Client: The target is acyl carrier protein, with this sequence: MQNREQILAMLTTILVDEFEIDADAITPDANLYEELDLDSIDAVDLVIKLQQLTGKKIQPDEFKSVRTVNDVVNAIEGLVKD

The starting minibinder is: SEAEKQRYVEQMKSLLKRIKASDDQKESISLQRQAVSVLREIRDKYGRREMNELFGQAVDELIAAIQ

Predicted structure:
Amino acid sequence: MQNREQILAMLTTILVDEFEIDADAITPDANLYEELDLDSIDAVDLVIKLQQLTGKKIQPDEFKSVRTVNDVVNAIEGLVKD
Amino acid sequence: SEAEKQRYVEQMKSLLKRIKASDDQKESISLQRQAVSVLREIRDKYGRREMNELFGQAVDELIAAIQ
Repeated sequence: MQNREQILAMLTTILVDEFEIDADAITPDANLYEELDLDSIDAVDLVIKLQQLTGKKIQPDEFKSVRTVNDVVNAIEGLVKD
Repeated sequence: SEAEKQRYVEQMKSLLKRIKASDDQKESISLQRQAVSVLREIRDKYGRREMNELFGQAVDELIAAIQ
């Protein structure tokens, strides 16, 4: 099980490599939609990617409530604990 | 063009049907990524507004299929 720091690093790599987001903009408090310019298609793609990497399903409530990078880290942490 | 938009609509419908019918998680994930790629092409060609008007239900169905 990776810790939160490792999860954040993995998520940062995905955001940079797949979504072309500047690594300097990726902070735990950064809003995915308002600050990082992701849209609903990008959010769905991110969820698919994370489910592919973890082998776990993300719950609808977590998907709807995700707003910041830290929210995604929390969701991944919950998935891997199960 | 309208013909091109209709081809995208039919492509998305086909992918969503295959996603819903699939019992194989690897196949389902691959189809889901293909569907996202198609949505990105539509957005890039026609903009977010047109994509949402034509395919908003497809986005909702893809979200449901991921669950």

Consultant: All structures and binding outcomes here come from prediction, not measurement.

Client: Binder Q32 and R33, in helix 2, both rest against target I48, and R33 forms a salt bridge with target D45 while sitting near the like-charged K49. Should I prioritize Q32F with R33F?

Consultant: No, predicted binding falls, so the starting design remains the template, the best so far on which each candidate is built. No reliable bound arrangement emerges. Added bulk or the lost charge could be responsible.

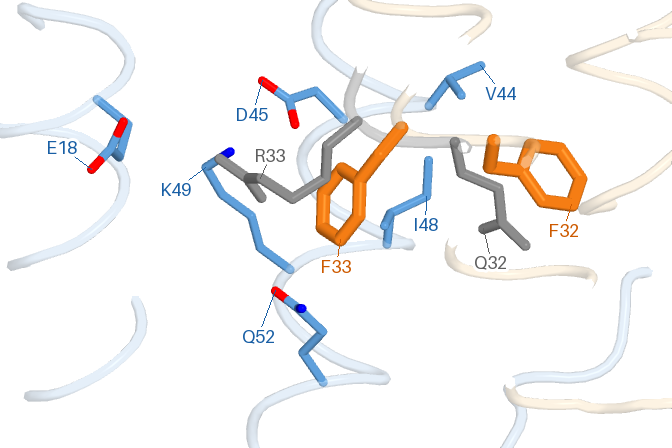
Q32F and R33F near target D45, I48 and K49, with old side chains gray, new ones orange and target residues blue. These views use one predicted model apiece and draw its polar contacts as dashes; the text counts only contacts that most of the models share.

Client: Binder I63, in helix 3, touches target V44 and F63. Is binding enhanced by I63M?

Consultant: Yes, it is predicted to be, and this becomes the template. M63 lies against target A43, V44 and V47. Binder R48 also gains a salt bridge and a backbone hydrogen bond with target D37, and binder V59 meets target S40. Flexible, unbranched methionine probably lets the helix settle better on this hydrophobic patch.

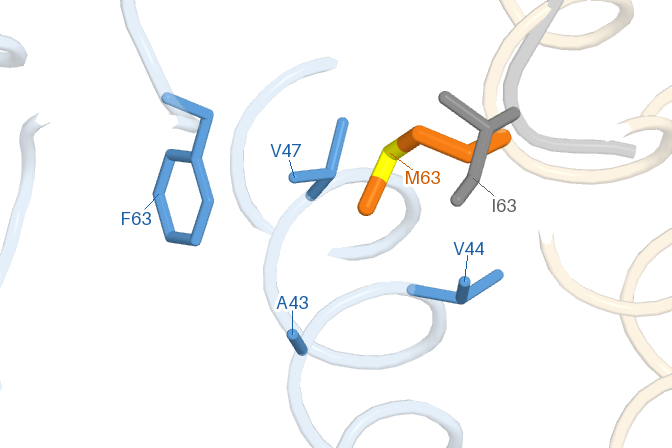
I63M beside target A43, V44, V47 and F63.

Client: In helix 2, binder K26 has no lasting target contact, while R40 pairs with target D42 and D45. True or false: K26D with R40K binds less tightly than the template.

Consultant: False; it is predicted to bind more tightly, and both substitutions carry forward. K40 keeps only the D45 salt bridge, and D26 stays off the target. These contacts don't explain the gain.

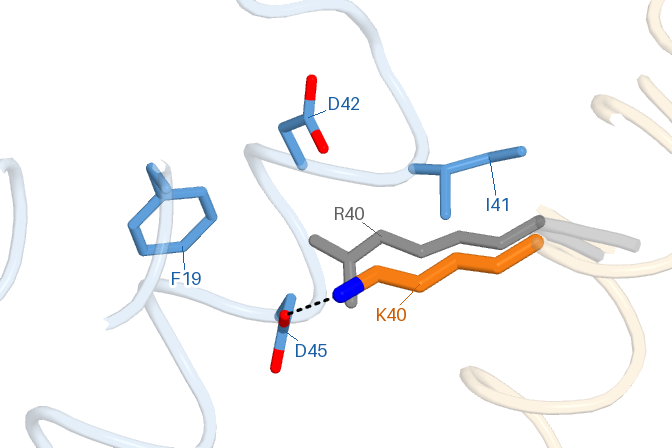
R40K beside target I41, D42 and D45.

Client: Binder R33 now hydrogen-bonds to target Q52, M63 covers target A43, V44 and V47, and neighboring binder A64 has no steady partner. Does combining R33L, M63I and A64R lose or gain affinity?

Consultant: It loses predicted affinity, so the template stands. L33 touches target I48, I63 reaches only target V44, R64 finds no partner, and binder V59 leaves target S40. Thinner coverage of the hydrophobic patch is a plausible cause, though this candidate doesn't isolate it.

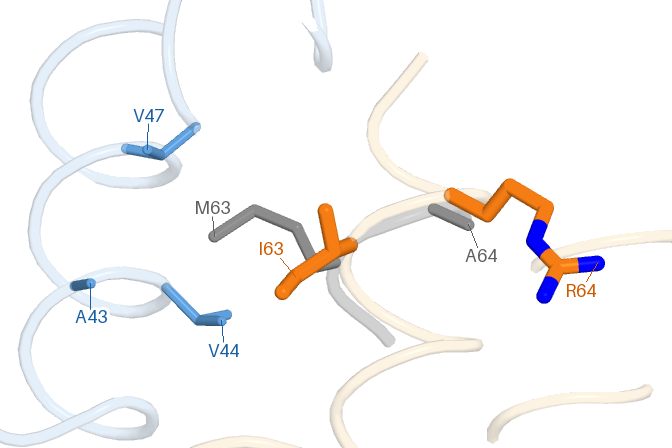
M63I and A64R with target A43, V44 and V47.

Client: Binder R43, in helix 2, forms salt bridges with target D39 and D42 and leans on I41. Binder R48, in helix 3, pairs with target D37 and D39. Should I prioritize R43N with R48K?

Consultant: No, set it aside; predicted binding falls sharply, and the binder has no dependable placement. Asparagine is short and neutral, and lysine lacks arginine's broad hydrogen-bonding head, so together they probably undo the hold on this acidic cluster.

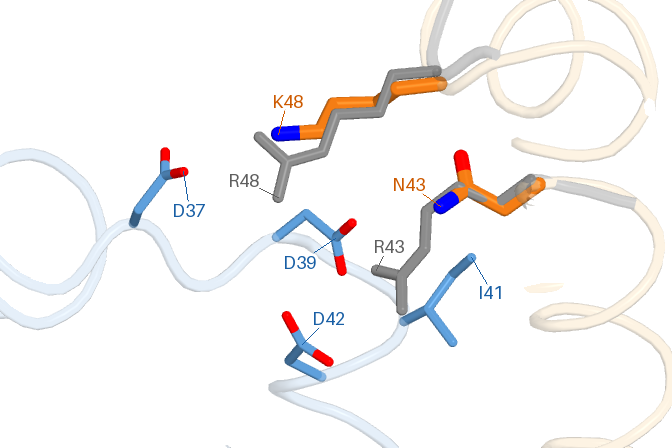
R43N and R48K near target D37, D39, I41 and D42.

Client: Binder Q32 rests on target I48, while binder R49, in helix 3, makes no steady contact. Is binding enhanced by Q32S with R49A?

Consultant: Yes, in the prediction, and both join the template. S32 only grazes I48, and A49 has no partner, so no new contact accounts for it. A smaller residue at 32 may ease the approach to I48, but neither substitution can be credited alone.

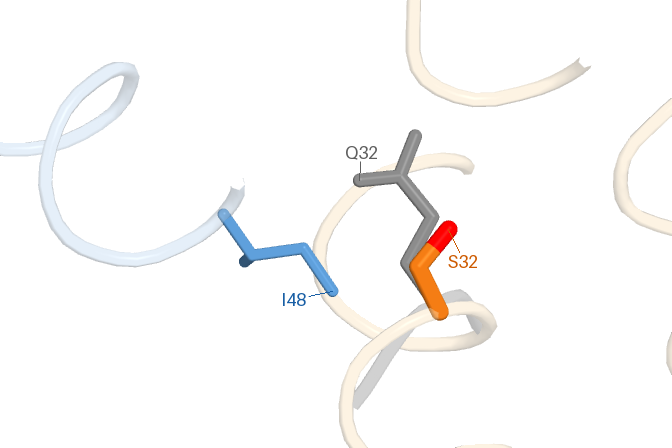
Q32S beside target I48.

Client: In this template, binder R33 lies against target I48. True or false: R33Q binds less tightly.

Consultant: False; computed binding is roughly equal, and the template keeps R33. Q33 hydrogen-bonds to target Q52 instead. One modest contact seems to replace another, suggesting that the positive charge is dispensable here.

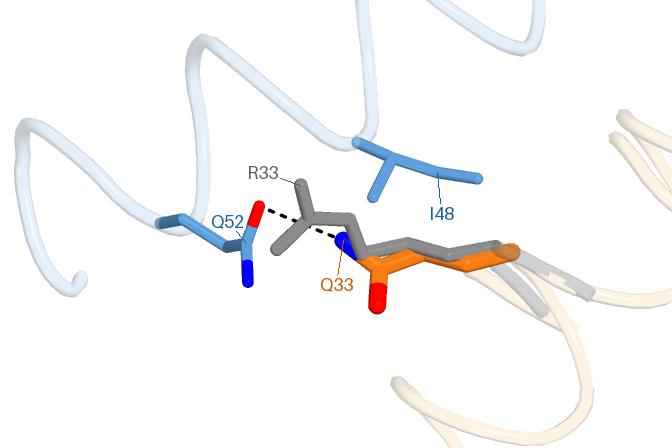
R33Q with target I48 and Q52.

Client: Binder S37, in helix 2, has no regular partner, and M63 sits on target A43, V44 and V47. Does S37A with M63F lose or gain affinity?

Consultant: It is expected to lose affinity and is dropped. A37 makes no contact. The new phenylalanine touches V44, V47 and the target's own F63, but misses A43. A rigid ring may follow this surface less well than methionine, although S37A could contribute.

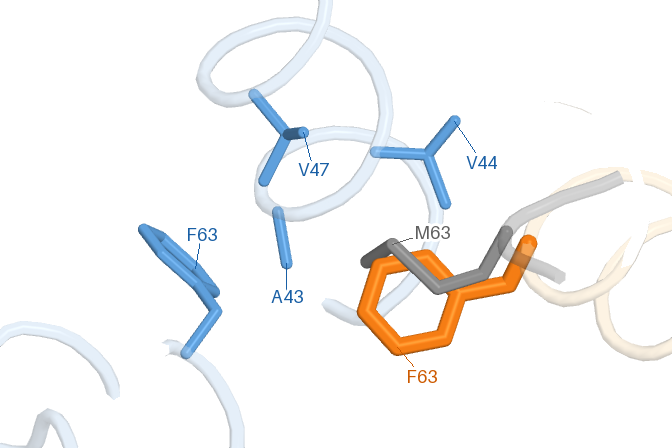
Binder M63F among target A43, V44, V47 and F63.

Client: Binder M12 and K17 are in helix 1, neither in steady contact with the target. Should I prioritize M12L with K17N?

Consultant: There is no particular reason to; predicted binding is about the same, and the template stays. Neither new residue engages the target, which probably explains the indifference.

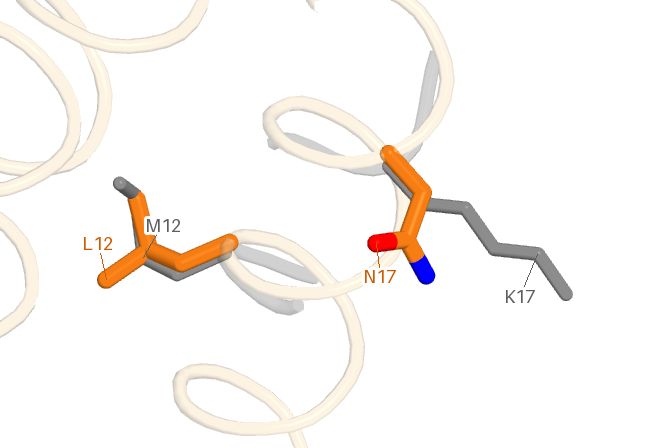
M12L and K17N, with no target residue close enough to draw.

Client: Binder R43 holds target D39, I41 and D42, and the binder's last residue, Q67, touches target P60. Is binding enhanced by R43K with Q67Y?

Consultant: No, modelled binding is diminished, and neither is kept. Y67 spreads along the target from K57 to P60, with a backbone hydrogen bond to K57 and another hydrogen bond to Q59. But K43 retains only the D39 salt bridge, binder R48 loses its bond to the target D37 backbone, and binder R33 nears the like-charged target K49. Losses at the acidic cluster may outweigh anything tyrosine adds.

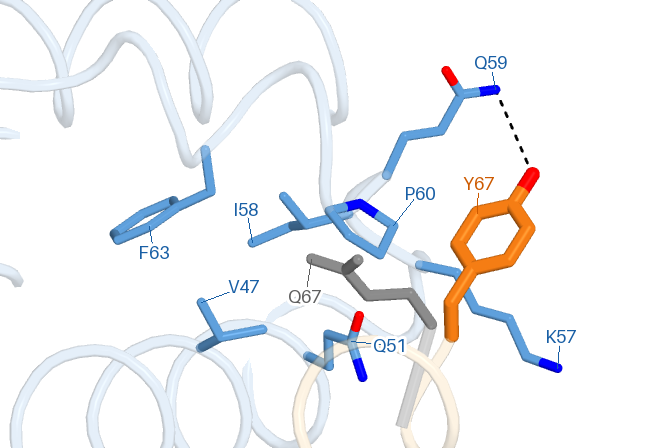
Q67Y alongside target K57, I58, Q59 and P60.

Client: Binder Q25, in helix 2, has no stable contact, and R33 touches target I48. True or false: Q25F with R33Q binds less tightly than the template.

Consultant: False; predicted binding is roughly equal, so the template is unchanged. F25 reaches target Q51, G55 and K57, Q33 hydrogen-bonds to target Q52, and binder I29 picks up target I48. Why the extra contact brings no clear benefit isn't apparent.

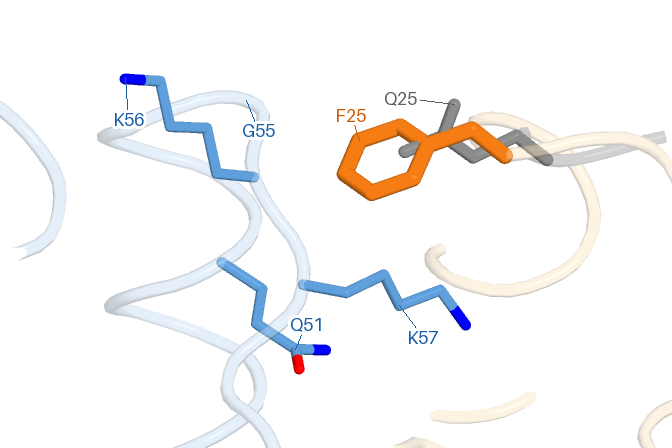
Q25F near target Q51, G55, K56 and K57.

Client: Binder K5, in helix 1, is off the interface, while M63 spans target A43, V44 and V47. Does K5I with M63I lose or gain affinity?

Consultant: It loses computed affinity, and the template stays. I5 makes no contact, and I63 touches only V44. Since I63M alone is favorable, the likeliest reading is that the shorter, branched isoleucine covers too little of the patch.

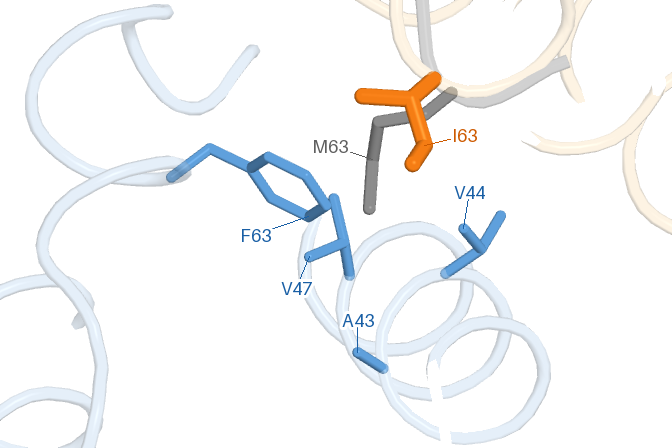
M63I with target A43, V44, V47 and F63.

Client: Binder R43 pairs with target D39 and D42 and lies on I41; binder V59, in helix 3, meets target S40. Should I prioritize R43L with V59L?

Consultant: No, pass over it; expected binding drops steeply, with no trustworthy bound structure to inspect. Leucine cannot form salt bridges and would put a hydrophobic group beside the aspartates. That seems the main cost, though crowding at 59 is also possible.

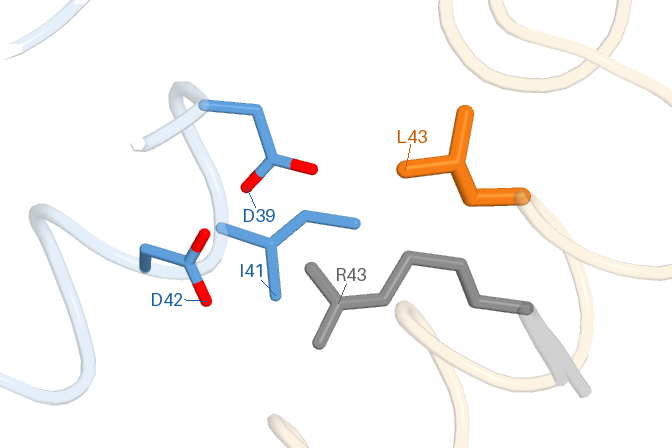
R43L near target D39, I41 and D42.

Client: Binder K40 lies against target D45 and forms a salt bridge with it, and binder Q67 touches target P60. Is binding enhanced by K40N with Q67Y?

Consultant: No, it is predicted to be greatly diminished, so the template stands. The binder cannot be placed with confidence. Removing the charge facing D45 is a reasonable suspect, but Q67Y appears here in another losing candidate and may share responsibility.

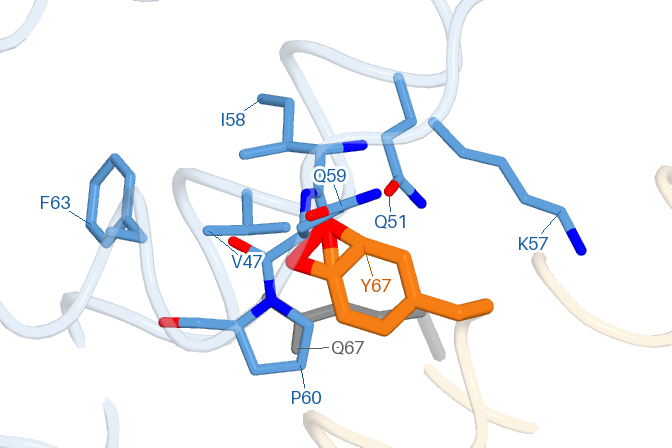
Q67Y with target Q51, K57, Q59 and P60.

Client: Binder I29, in helix 2, touches target Q52, and binder L62, in helix 3, touches target V44. True or false: I29H with L62Y binds less tightly.

Consultant: True, according to the prediction, and it is discarded. H29 merely brushes target I48 and Q52, and Y62 has no steady contact. The binder shifts: its L16 meets target P60, and its I19 and K20 make backbone hydrogen bonds to target K57. Meanwhile binder V36 leaves target D45, the K40 salt bridge breaks, and R43 stops resting on target D39. The more polar rings probably fit poorly where aliphatic side chains help seat the helices.

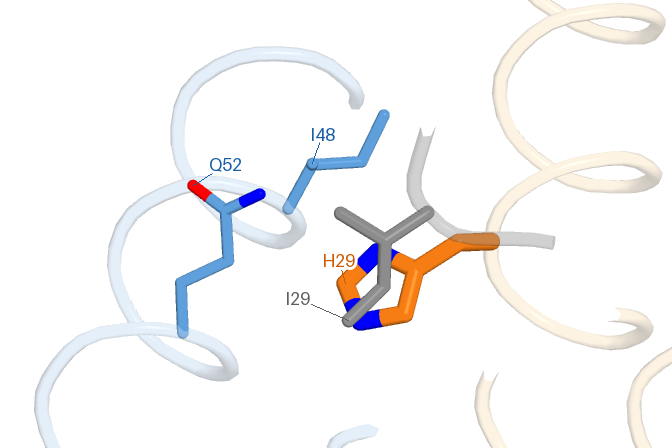
I29H beside target I48 and Q52.

Client: Binder K40 pairs with target D45, and binder R48 with target D37 and D39. Does K40W with R48H lose or gain affinity?

Consultant: It loses modelled affinity and isn't carried forward. W40 lies on target I41 and D45 and hydrogen-bonds to D42. H48 hydrogen-bonds to target D39 but misses D37, and binder V36 gains target V44. These contacts apparently cannot replace salt bridges on so acidic a surface.

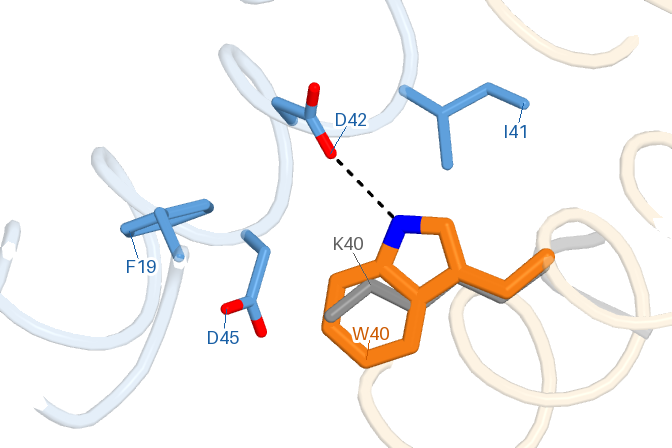
K40W among target F19, I41, D42 and D45.

Client: Binder D44, in helix 2, has no lasting contact with the target. Should I prioritize D44A?

Consultant: Not particularly; predicted binding is essentially unchanged, and the template stays. A44 makes no contact either, so this negative charge seems to matter little, even next to binder R43.

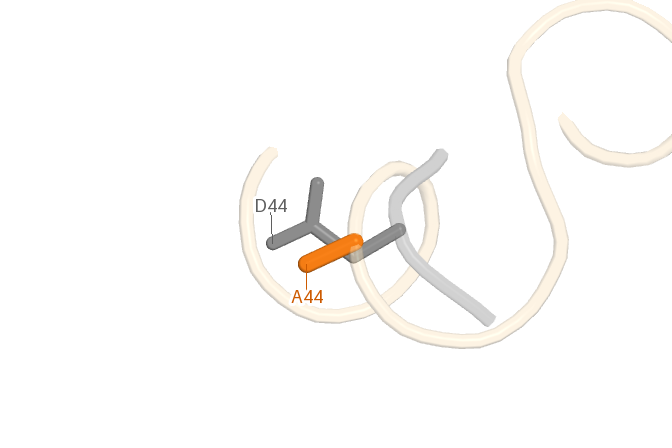
D44A, with no target residue near enough to show.

Client: Neither binder E2, in helix 1, nor Q25 has a steady target partner. Is binding enhanced by E2M with Q25F?

Consultant: Yes, predicted binding improves, and both enter the template. M2 stays off the target, while F25 lies on target Q51, G55 and K57, and binder I29 gains target I48. The ring plausibly extends the interface, but the same contacts bring no gain alongside R33Q, so Q25F cannot take sole credit.

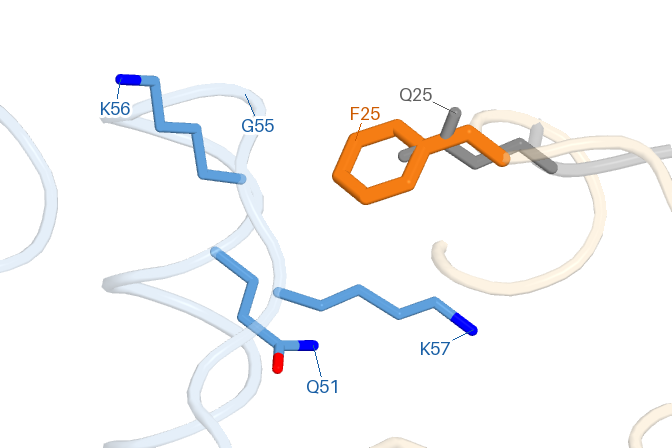
Q25F beside target Q51, G55 and K57.

Client: Binder A3, D44 and Q57, in helices 1, 2 and 3 respectively, all lack steady target contacts. True or false: combining A3G, D44A and Q57G weakens binding.

Consultant: False; this candidate is predicted to bind more tightly and becomes the template. None of the new residues engages the target, so contacts offer no explanation. D44A alone is neutral on the earlier template, which hints at the glycines or the combination.

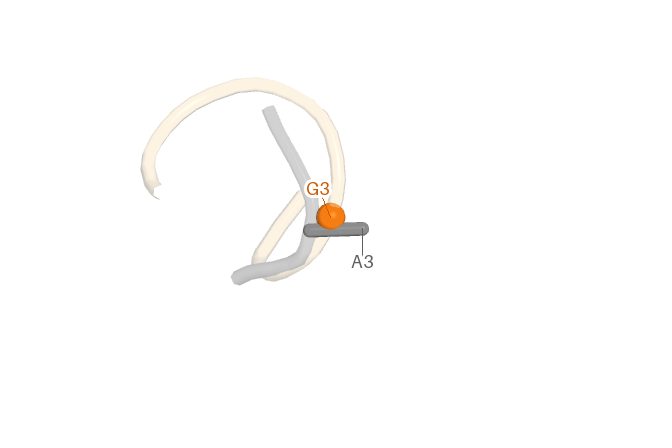
A3G, with no target residue within drawing range.

Client: Which design is best overall?

Consultant: That last candidate, predicted to bind far better than the start, with a confidently modelled interface. It carries E2M, A3G, Q25F, K26D, Q32S, R40K, D44A, R49A, Q57G and I63M. Its sequence is: SMGEKQRYVEQMKSLLKRIKASDDFDESISLSRQAVSVLKEIRAKYGRAEMNELFGGAVDELMAAIQ

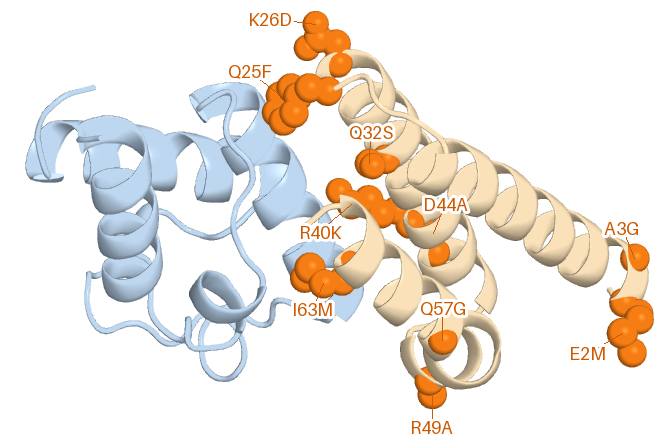
The final complex, with the target pale blue, the binder pale orange and side chains that differ from the start as orange spheres.

Client: What does this target want from a binder?

Consultant: The predictions favor positive side chains on helices 2 and 3 facing the target's aspartates: arginine at binder 43 for D39 and D42, arginine at 48 for D37 and D39, and lysine at 40 for D45.

Beside those charges, they favor close hydrophobic packing along the target helix bearing I41, V44, V47 and I48, supplied by binder I29, L39, M51, V59, L62, M63 and I66. Methionine at 63 has the clearest support, because it improves predicted binding on its own. A small serine at binder 32 and phenylalanine at 25 belong to improved candidates, though only with other substitutions, and position 33 accepts arginine or glutamine.

The candidates that fare worse suggest avoiding neutral residues at binder 40, replacements for arginine at 43 or 48, even lysine, and isoleucine or phenylalanine at 63. Paired rings at 32 and 33, or at 29 and 62, are also disfavored, as are both candidates with tyrosine at 67. Most of these warnings rest on combined substitutions, but together they favor preserving the salt bridges and the fit around target V44 before adding contacts at the rim.